The target was a MurR/RpiR family transcriptional regulator from Clostridioides difficile, possibly a single domain of the full protein. The site comprised a helical surface mixing nonpolar and charged side chains, together with a loop near the C-terminus. The binder was a 122-residue nanobody. All structures and outcomes described here were computed, so they predict binding and do not measure it.

Target sequence: MRLESLVNQNYDNLNENDKIIIKQILICQREYRNFSCEKIANECNVSRATLLRLCRQIGLASFSDLKYVLQNNQLEFVNNDNNFH

Starting nanobody: QVQLVESGGGSAQPGGSLRLSCAVSGSTDDTFAMGWFRQAPGKQRELVARIFIDGDNTNYADSVKGRFTISRDNGWNTVYLQSNSLKPEDSAVYYCNVAIVPDNNLSIFEYWGQGTQVTVSS

Residues are numbered sequentially along each chain, without an antibody numbering scheme. At the start, the binder's CDR1 and CDR2 loops covered the target helix running through Ile20, Gln24 and Ile27, while CDR3 extended from target Val7 and Tyr11 to Asn80. Each variant was built on the current lead, initially the starting nanobody, and compared with it.

## Variant 1

Asn57→Ile/Leu106→Phe had an essentially neutral predicted effect and was not retained. In CDR2, Ile57 gave up hydrogen bonds to target Gln24, Asn45 and the Glu43 backbone. In CDR3, Phe106 kept leucine's contacts with target Val7, Asn8, Tyr11 and Lys23 and added Leu14, Lys19, Ile22 and Leu26. The broader packing may have offset the polar losses.

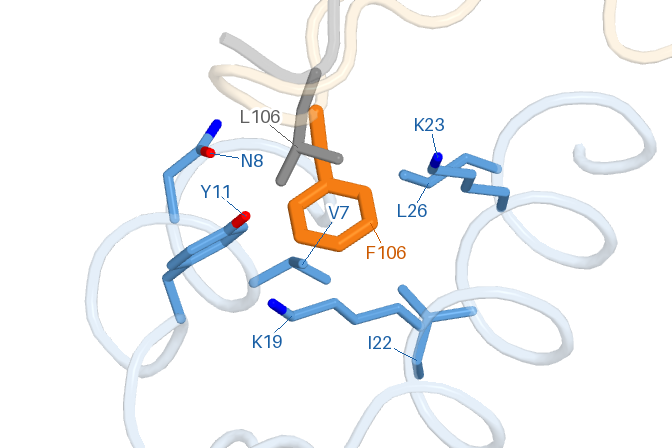
Leu106→Phe near target Val7, Tyr11, Ile22 and Leu26, with the old side chain gray, the new one orange and target residues blue. These views use one predicted model apiece and draw its polar contacts as dashes; some don't hold up in repeat predictions, and the text doesn't count them.

## Variant 2

Asn105→Glu/Leu106→Asp was disfavored by the calculation. The nanobody adopted a different pose, with both new CDR3 residues engaging target Arg48: Glu105 through a backbone hydrogen bond and Asp106 through a salt bridge. These apparently did not compensate for leaving the patch around target Val7 and Tyr11.

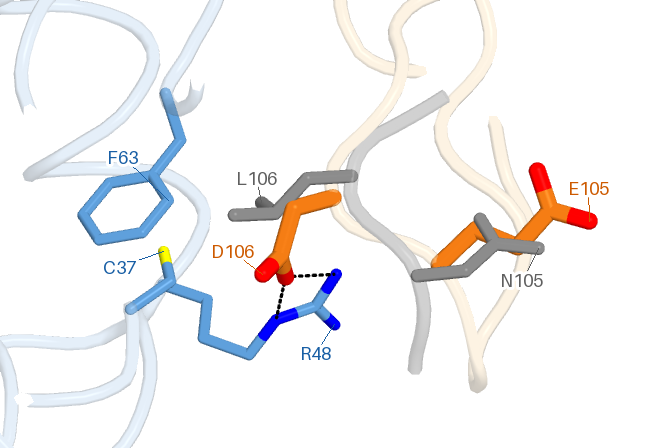
Asn105→Glu/Leu106→Asp near target Cys37, Arg48 and Phe63, with the old binder laid onto the new pose.

## Variant 3

The predicted effect of Asp54→Ala/Ile108→Val was positive, and this variant became the current lead. Ala54 in CDR2 still lay against target Ile20, and Val108 in CDR3 against target Leu26 and Ile27. Removing a charge beside nonpolar Ile20 may have helped, but the unchanged contacts did not reveal which change mattered.

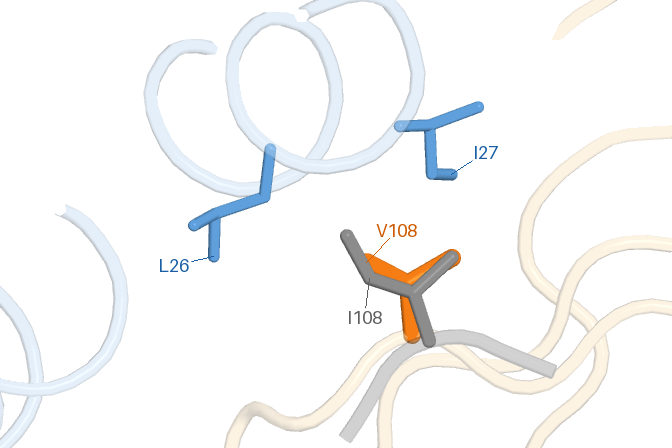
Ile108→Val beside target Leu26 and Ile27.

## Variant 4

For Asn57→Ile/Asn104→Val, the predicted effect was negative. Isoleucine has no polar side-chain atoms, and it only grazed target Gln24 and Glu43, where asparagine had formed hydrogen bonds. Position 104 in CDR3 lost just a marginal contact with target Asn8, making position 57 the likelier cause.

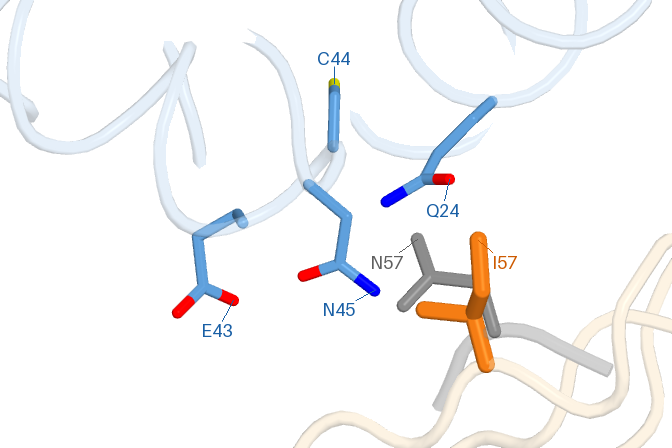
Asn57→Ile near target Gln24, Glu43, Cys44 and Asn45.

## Variant 5

Asn104→Phe/Leu106→Asp was strongly disfavored by the calculation. Phe104 found no stable partner. Asp106 lost leucine's packing against target Val7 and Tyr11 and instead met Asn8 and Glu4. A carboxylate was probably ill suited to a partly nonpolar patch bordered by an acidic residue.

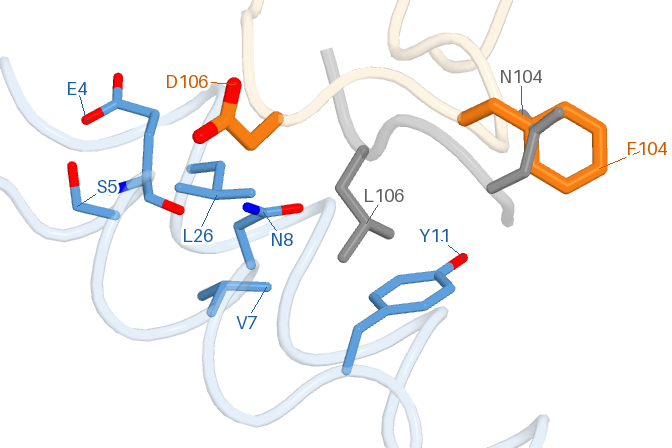
Asn104→Phe/Leu106→Asp with target Glu4, Val7, Asn8 and Tyr11.

## Variant 6

Ala33→Leu/Glu110→Ile had a strongly negative predicted effect, and no reliable binding pose emerged. In the current lead, Glu110 in CDR3 formed a salt bridge with target Arg30, which isoleucine could not reproduce. Ala33 in CDR1 sat at the edge of target Ile27, where leucine might have been too bulky. Either change could have been responsible.

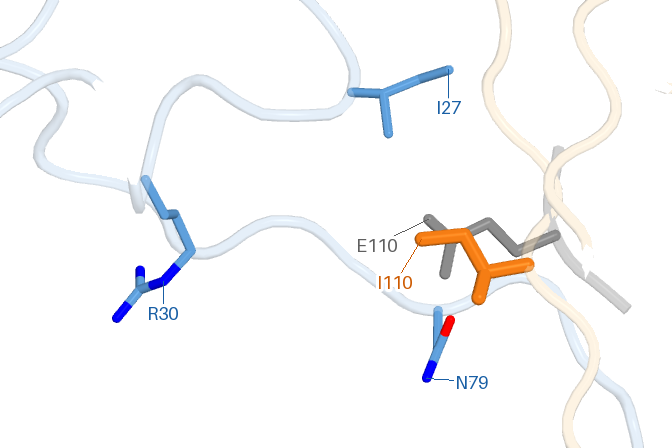
Glu110→Ile with target Ile27, Arg30 and Asn79.

## Variant 7

The calculation strongly disfavored Phe32→Leu/Val108→Glu and could not place the nanobody with confidence. Phe32 in CDR1 had covered target Ile20, Lys23, Gln24 and Ile27, while Val108 had rested on target Leu26 and Ile27. Losing the ring and introducing a charge plausibly disrupted two parts of the same hydrophobic contact.

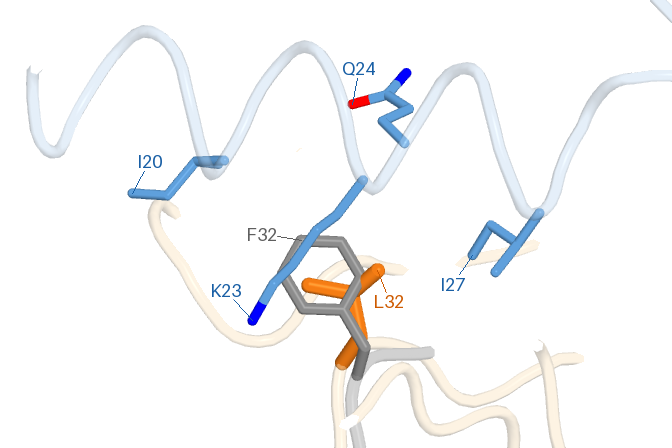
Phe32→Leu with target Ile20, Lys23, Gln24 and Ile27.

## Variant 8

The predicted effect of Arg50→Leu/Val101→Tyr was negative. In CDR2, Leu50 lost arginine's salt bridge to target Glu31 and most of its packing on Ile27 and Cys28. Tyr101 in CDR3 kept valine's contacts with target Lys23 and Ile27 and hydrogen-bonded to the Lys23 backbone, but binder Asp103 lost its salt bridge to that lysine. The two missing ion pairs may have outweighed the gains.

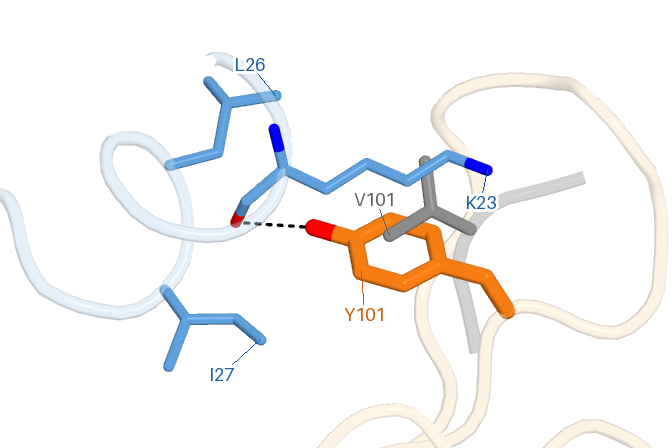
Val101→Tyr beside target Lys23, Leu26 and Ile27.

## Variant 9

Asp103→Tyr/Val108→Thr was heavily disfavored by the calculation. Asp103 in CDR3 had hydrogen-bonded to target Tyr11 and paired with Lys23, whereas the uncharged tyrosine only brushed them. Thr108, similar to valine in shape but more polar, kept target Ile27 and lost Leu26. Both changes probably matched their surroundings less well.

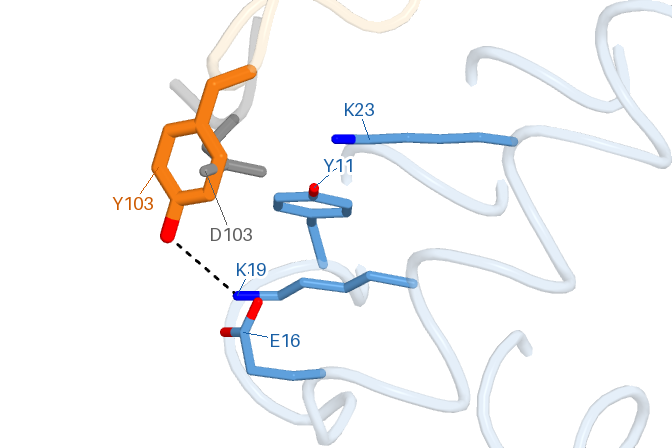
Asp103→Tyr near target Tyr11, Glu16, Lys19 and Lys23.

## Variant 10

Asn104→Thr/Leu106→Asp had a negative predicted effect. Asp106 again lay against target Glu4 and Asn8, without the Val7 and Tyr11 contacts, and Thr104 made no lasting contact. The penalty was smaller than in variant 5, which differed only by having Phe104. Position 104 therefore mattered, in a way its contacts did not explain.

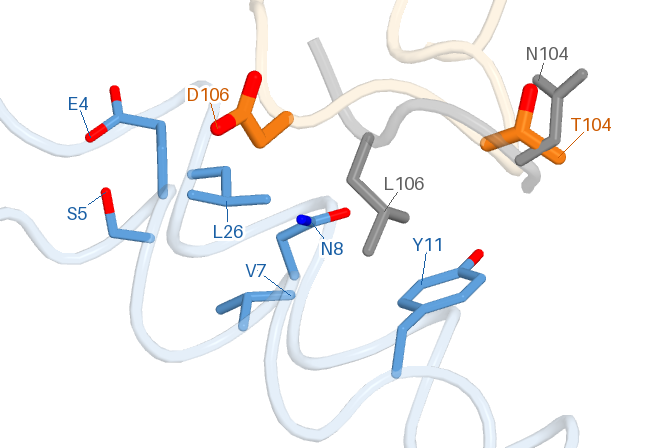
Asn104→Thr/Leu106→Asp with target Glu4, Val7, Asn8 and Tyr11.

## Variant 11

The calculation disfavored Thr31→Ile/Asn57→Ile. Position 31 in CDR1 had no consistent target contact with either side chain. Ile57 again gave up the hydrogen bonds to target Gln24 and Glu43, and nearby binder Asn59 lost its bond to target Tyr32. This suggested that the two CDR2 asparagines worked as a connected polar network.

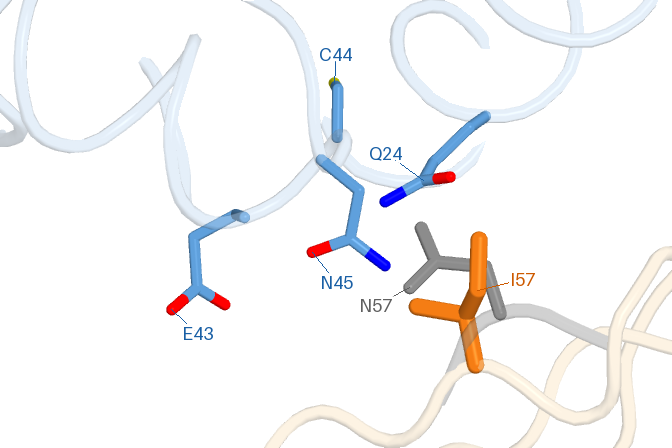
Asn57→Ile with target Gln24, Glu43, Cys44 and Asn45.

## Variant 12

With Phe52→Leu/Asp103→Glu, the predicted effect was negative. Leu52 in CDR2 kept target Gln24 but no longer reached Cys28. The longer Glu103 preserved the salt bridge to target Lys23 but approached the like-charged Glu16. The pose shifted and binder Ala54 and Asn57 lost contacts, suggesting that side-chain shape mattered even when chemical character was conserved.

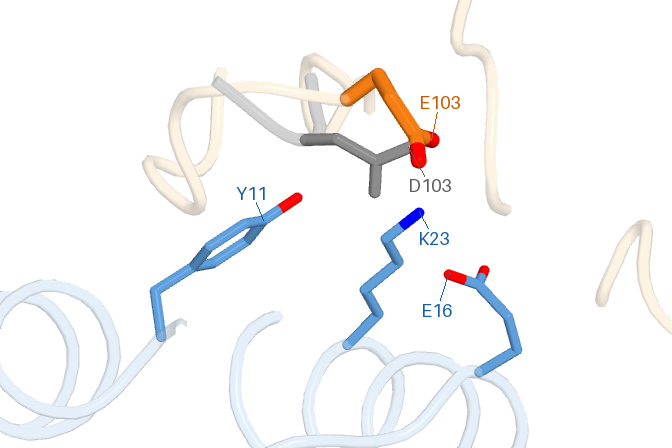
Asp103→Glu near target Tyr11, Glu16 and Lys23.

## Variant 13

Arg50→Gln/Phe52→Thr was strongly disfavored by the calculation, leaving no dependable pose. Glutamine lacked the charge that had paired with target Glu31, and threonine offered far less surface than the ring that had covered target Gln24 and Cys28. Together they probably removed much of the CDR2 anchor.

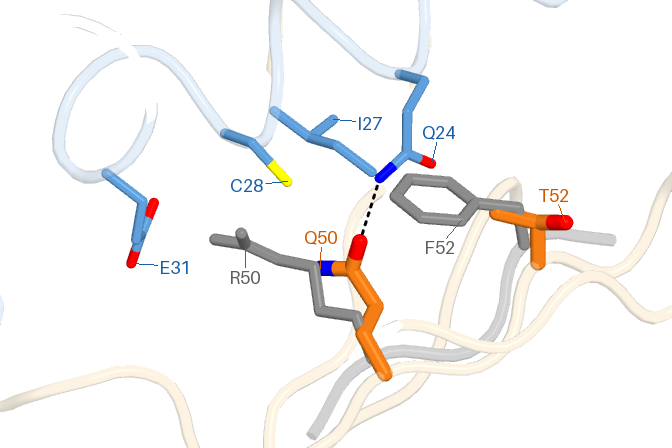
Arg50→Gln/Phe52→Thr with target Gln24, Ile27, Cys28 and Glu31.

## Variant 14

A large negative effect was predicted for Phe52→Lys/Asn104→Asp. Lys52 hydrogen-bonded to target Gln24 but lost Cys28, and Asp104 only skimmed target Tyr11. The pose shifted, bringing binder framework residues against target Phe77 while binder Phe32 and Ala54 left target Ile20. A flexible, charged chain appeared to be a poor substitute for the ring.

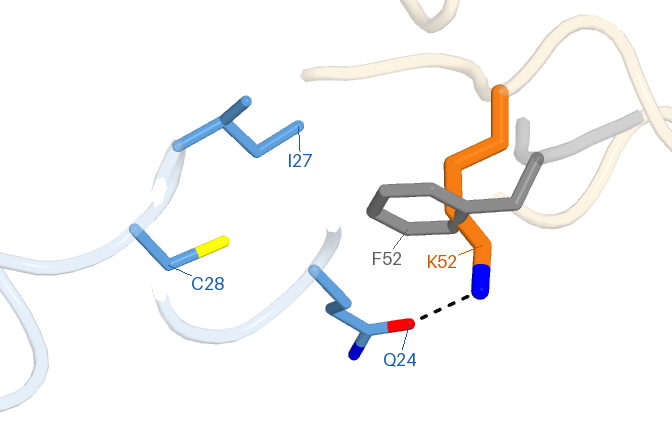
Phe52→Lys near target Gln24, Ile27 and Cys28.

## Variant 15

The calculation strongly disfavored Arg50→Glu/Phe52→Val, and the binding pose was again uncertain. In the earlier orientation, Glu50 would have faced target Glu31, turning attraction into repulsion. Val52 was nonpolar but probably too small to span target Gln24 and Cys28.

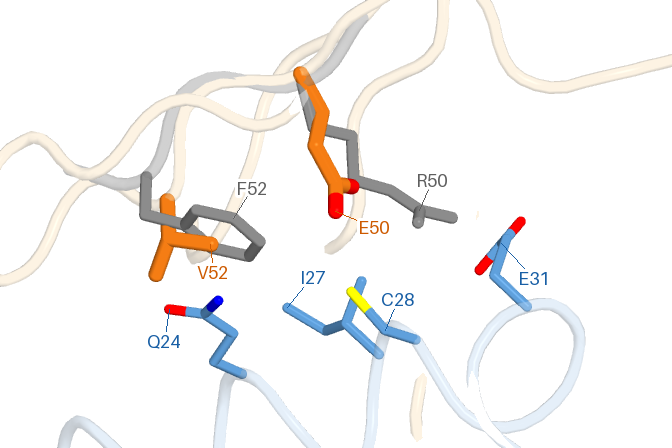
Arg50→Glu/Phe52→Val laid onto the earlier design's pose, with target Gln24, Ile27, Cys28 and Glu31.

## Variant 16

Ser107→Arg/Phe109→Tyr was favored by the calculation and became the current lead. Neither original CDR3 residue had made a persistent target contact. Tyr109 now packed against target Val78, Arg107 lightly touched target Glu76 and Val78, and binder Val101 gained a backbone hydrogen bond with target Lys23. The pair may have helped by engaging more of the C-terminal loop, with arginine complementing its acidic residue.

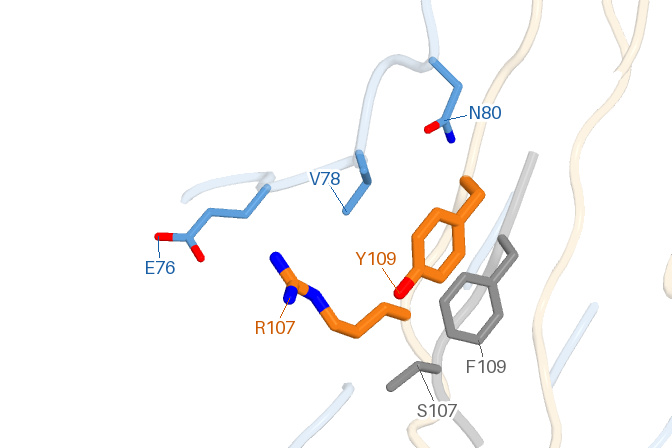
Ser107→Arg/Phe109→Tyr near target Glu76, Val78 and Asn80.

## Variant 17

Leu106→Ile/Tyr111→Trp had a positive predicted effect and was carried forward as the current lead. Ile106 retained target Val7, Asn8 and Tyr11 and added Glu4. Trp111 in CDR3 kept target Asn80 but lost Asn82. Binder Ala33 and Val101 gained packing on target Ile27 and Leu26, respectively. This suggested a closer overall fit, although neither change could be credited alone.

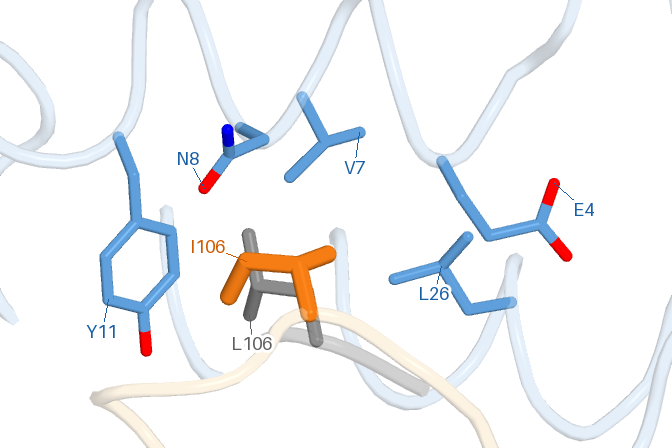
Leu106→Ile among target Glu4, Val7, Asn8, Tyr11 and Leu26.

## Variant 18

For Phe32→Ala/Ile106→Val, the predicted effect was negative. Ala32 retained only a glancing contact with target Ile27, out of the broad surface the ring had covered. Val106 lost target Glu4 but stayed on Val7, Asn8 and Tyr11, and binder Val108 lost contacts with target Phe77 and Val78. Removal of the ring was the largest structural loss and the likelier cause.

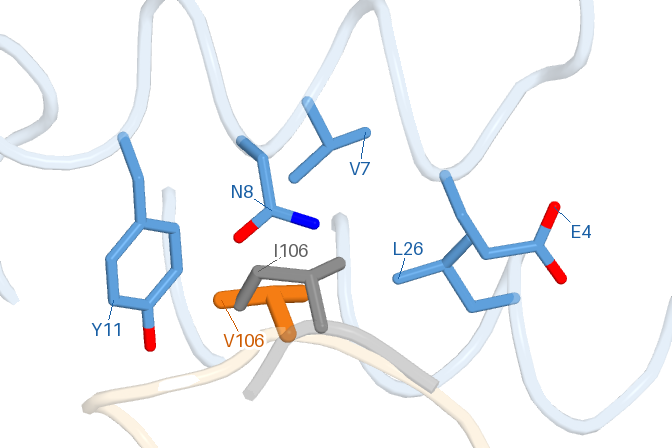
Ile106→Val near target Glu4, Val7, Asn8 and Tyr11.

## Variant 19

Asn59→Lys/Tyr109→Met was disfavored by the calculation. Lys59 in CDR2 kept a hydrogen bond to the target Glu43 backbone but lost those to its side chain and to target Tyr32, and formed no salt bridge. Binder Asn57 also lost its hydrogen bonds, and Met109 no longer covered target Val78. Both the polar network and the loop contact appeared to suffer.

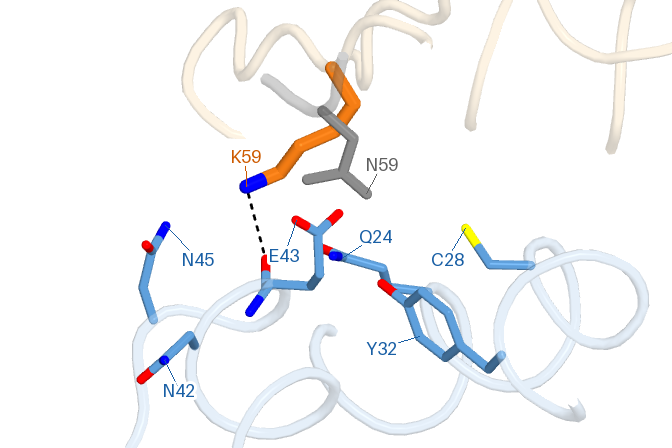
Asn59→Lys near target Gln24, Tyr32, Glu43 and Asn45.

## Final design and predicted preferences

Variant 17 was the best design overall. It carried Asp54→Ala/Leu106→Ile/Ser107→Arg/Ile108→Val/Phe109→Tyr/Tyr111→Trp, had a confidently modelled interface, and was strongly favored over the starting nanobody by the calculation.

Final nanobody: QVQLVESGGGSAQPGGSLRLSCAVSGSTDDTFAMGWFRQAPGKQRELVARIFIAGDNTNYADSVKGRFTISRDNGWNTVYLQSNSLKPEDSAVYYCNVAIVPDNNIRVYEWWGQGTQVTVSS

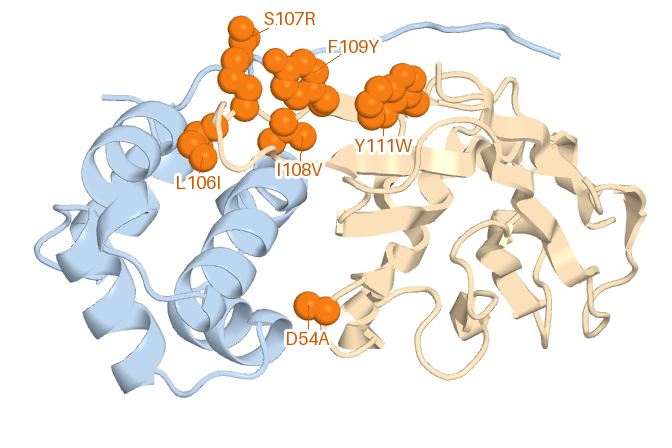
The final complex, with the target pale blue, the binder pale orange and side chains that differ from the start as orange spheres.

Because changes came in pairs, preferences at single positions remained inferences. The predictions favored nonpolar coverage of the target helix from Ile20 to Cys28, with aromatic rings at binder positions 32 and 52 and compact residues at 33, 54, 101 and 108. They also favored a sizeable hydrophobic residue at binder position 106, against target Val7 and Tyr11.

Around this core, the favored designs kept complementary charges: binder Arg50 with target Glu31, binder Asp103 with target Lys23, and binder Glu110 with target Arg30. Binder Asn57 and Asn59 supplied hydrogen bonds to target Gln24, Tyr32, Glu43 and Asn45. Binder Arg107, Tyr109 and Trp111 extended the interface along the target loop from Glu76 to Asn80, supported by backbone hydrogen bonds from binder positions 108 and 110.

The predictions argued against replacing either central ring, breaking those salt bridges, disturbing the asparagine pair, or placing an acidic side chain at binder position 106 or 108.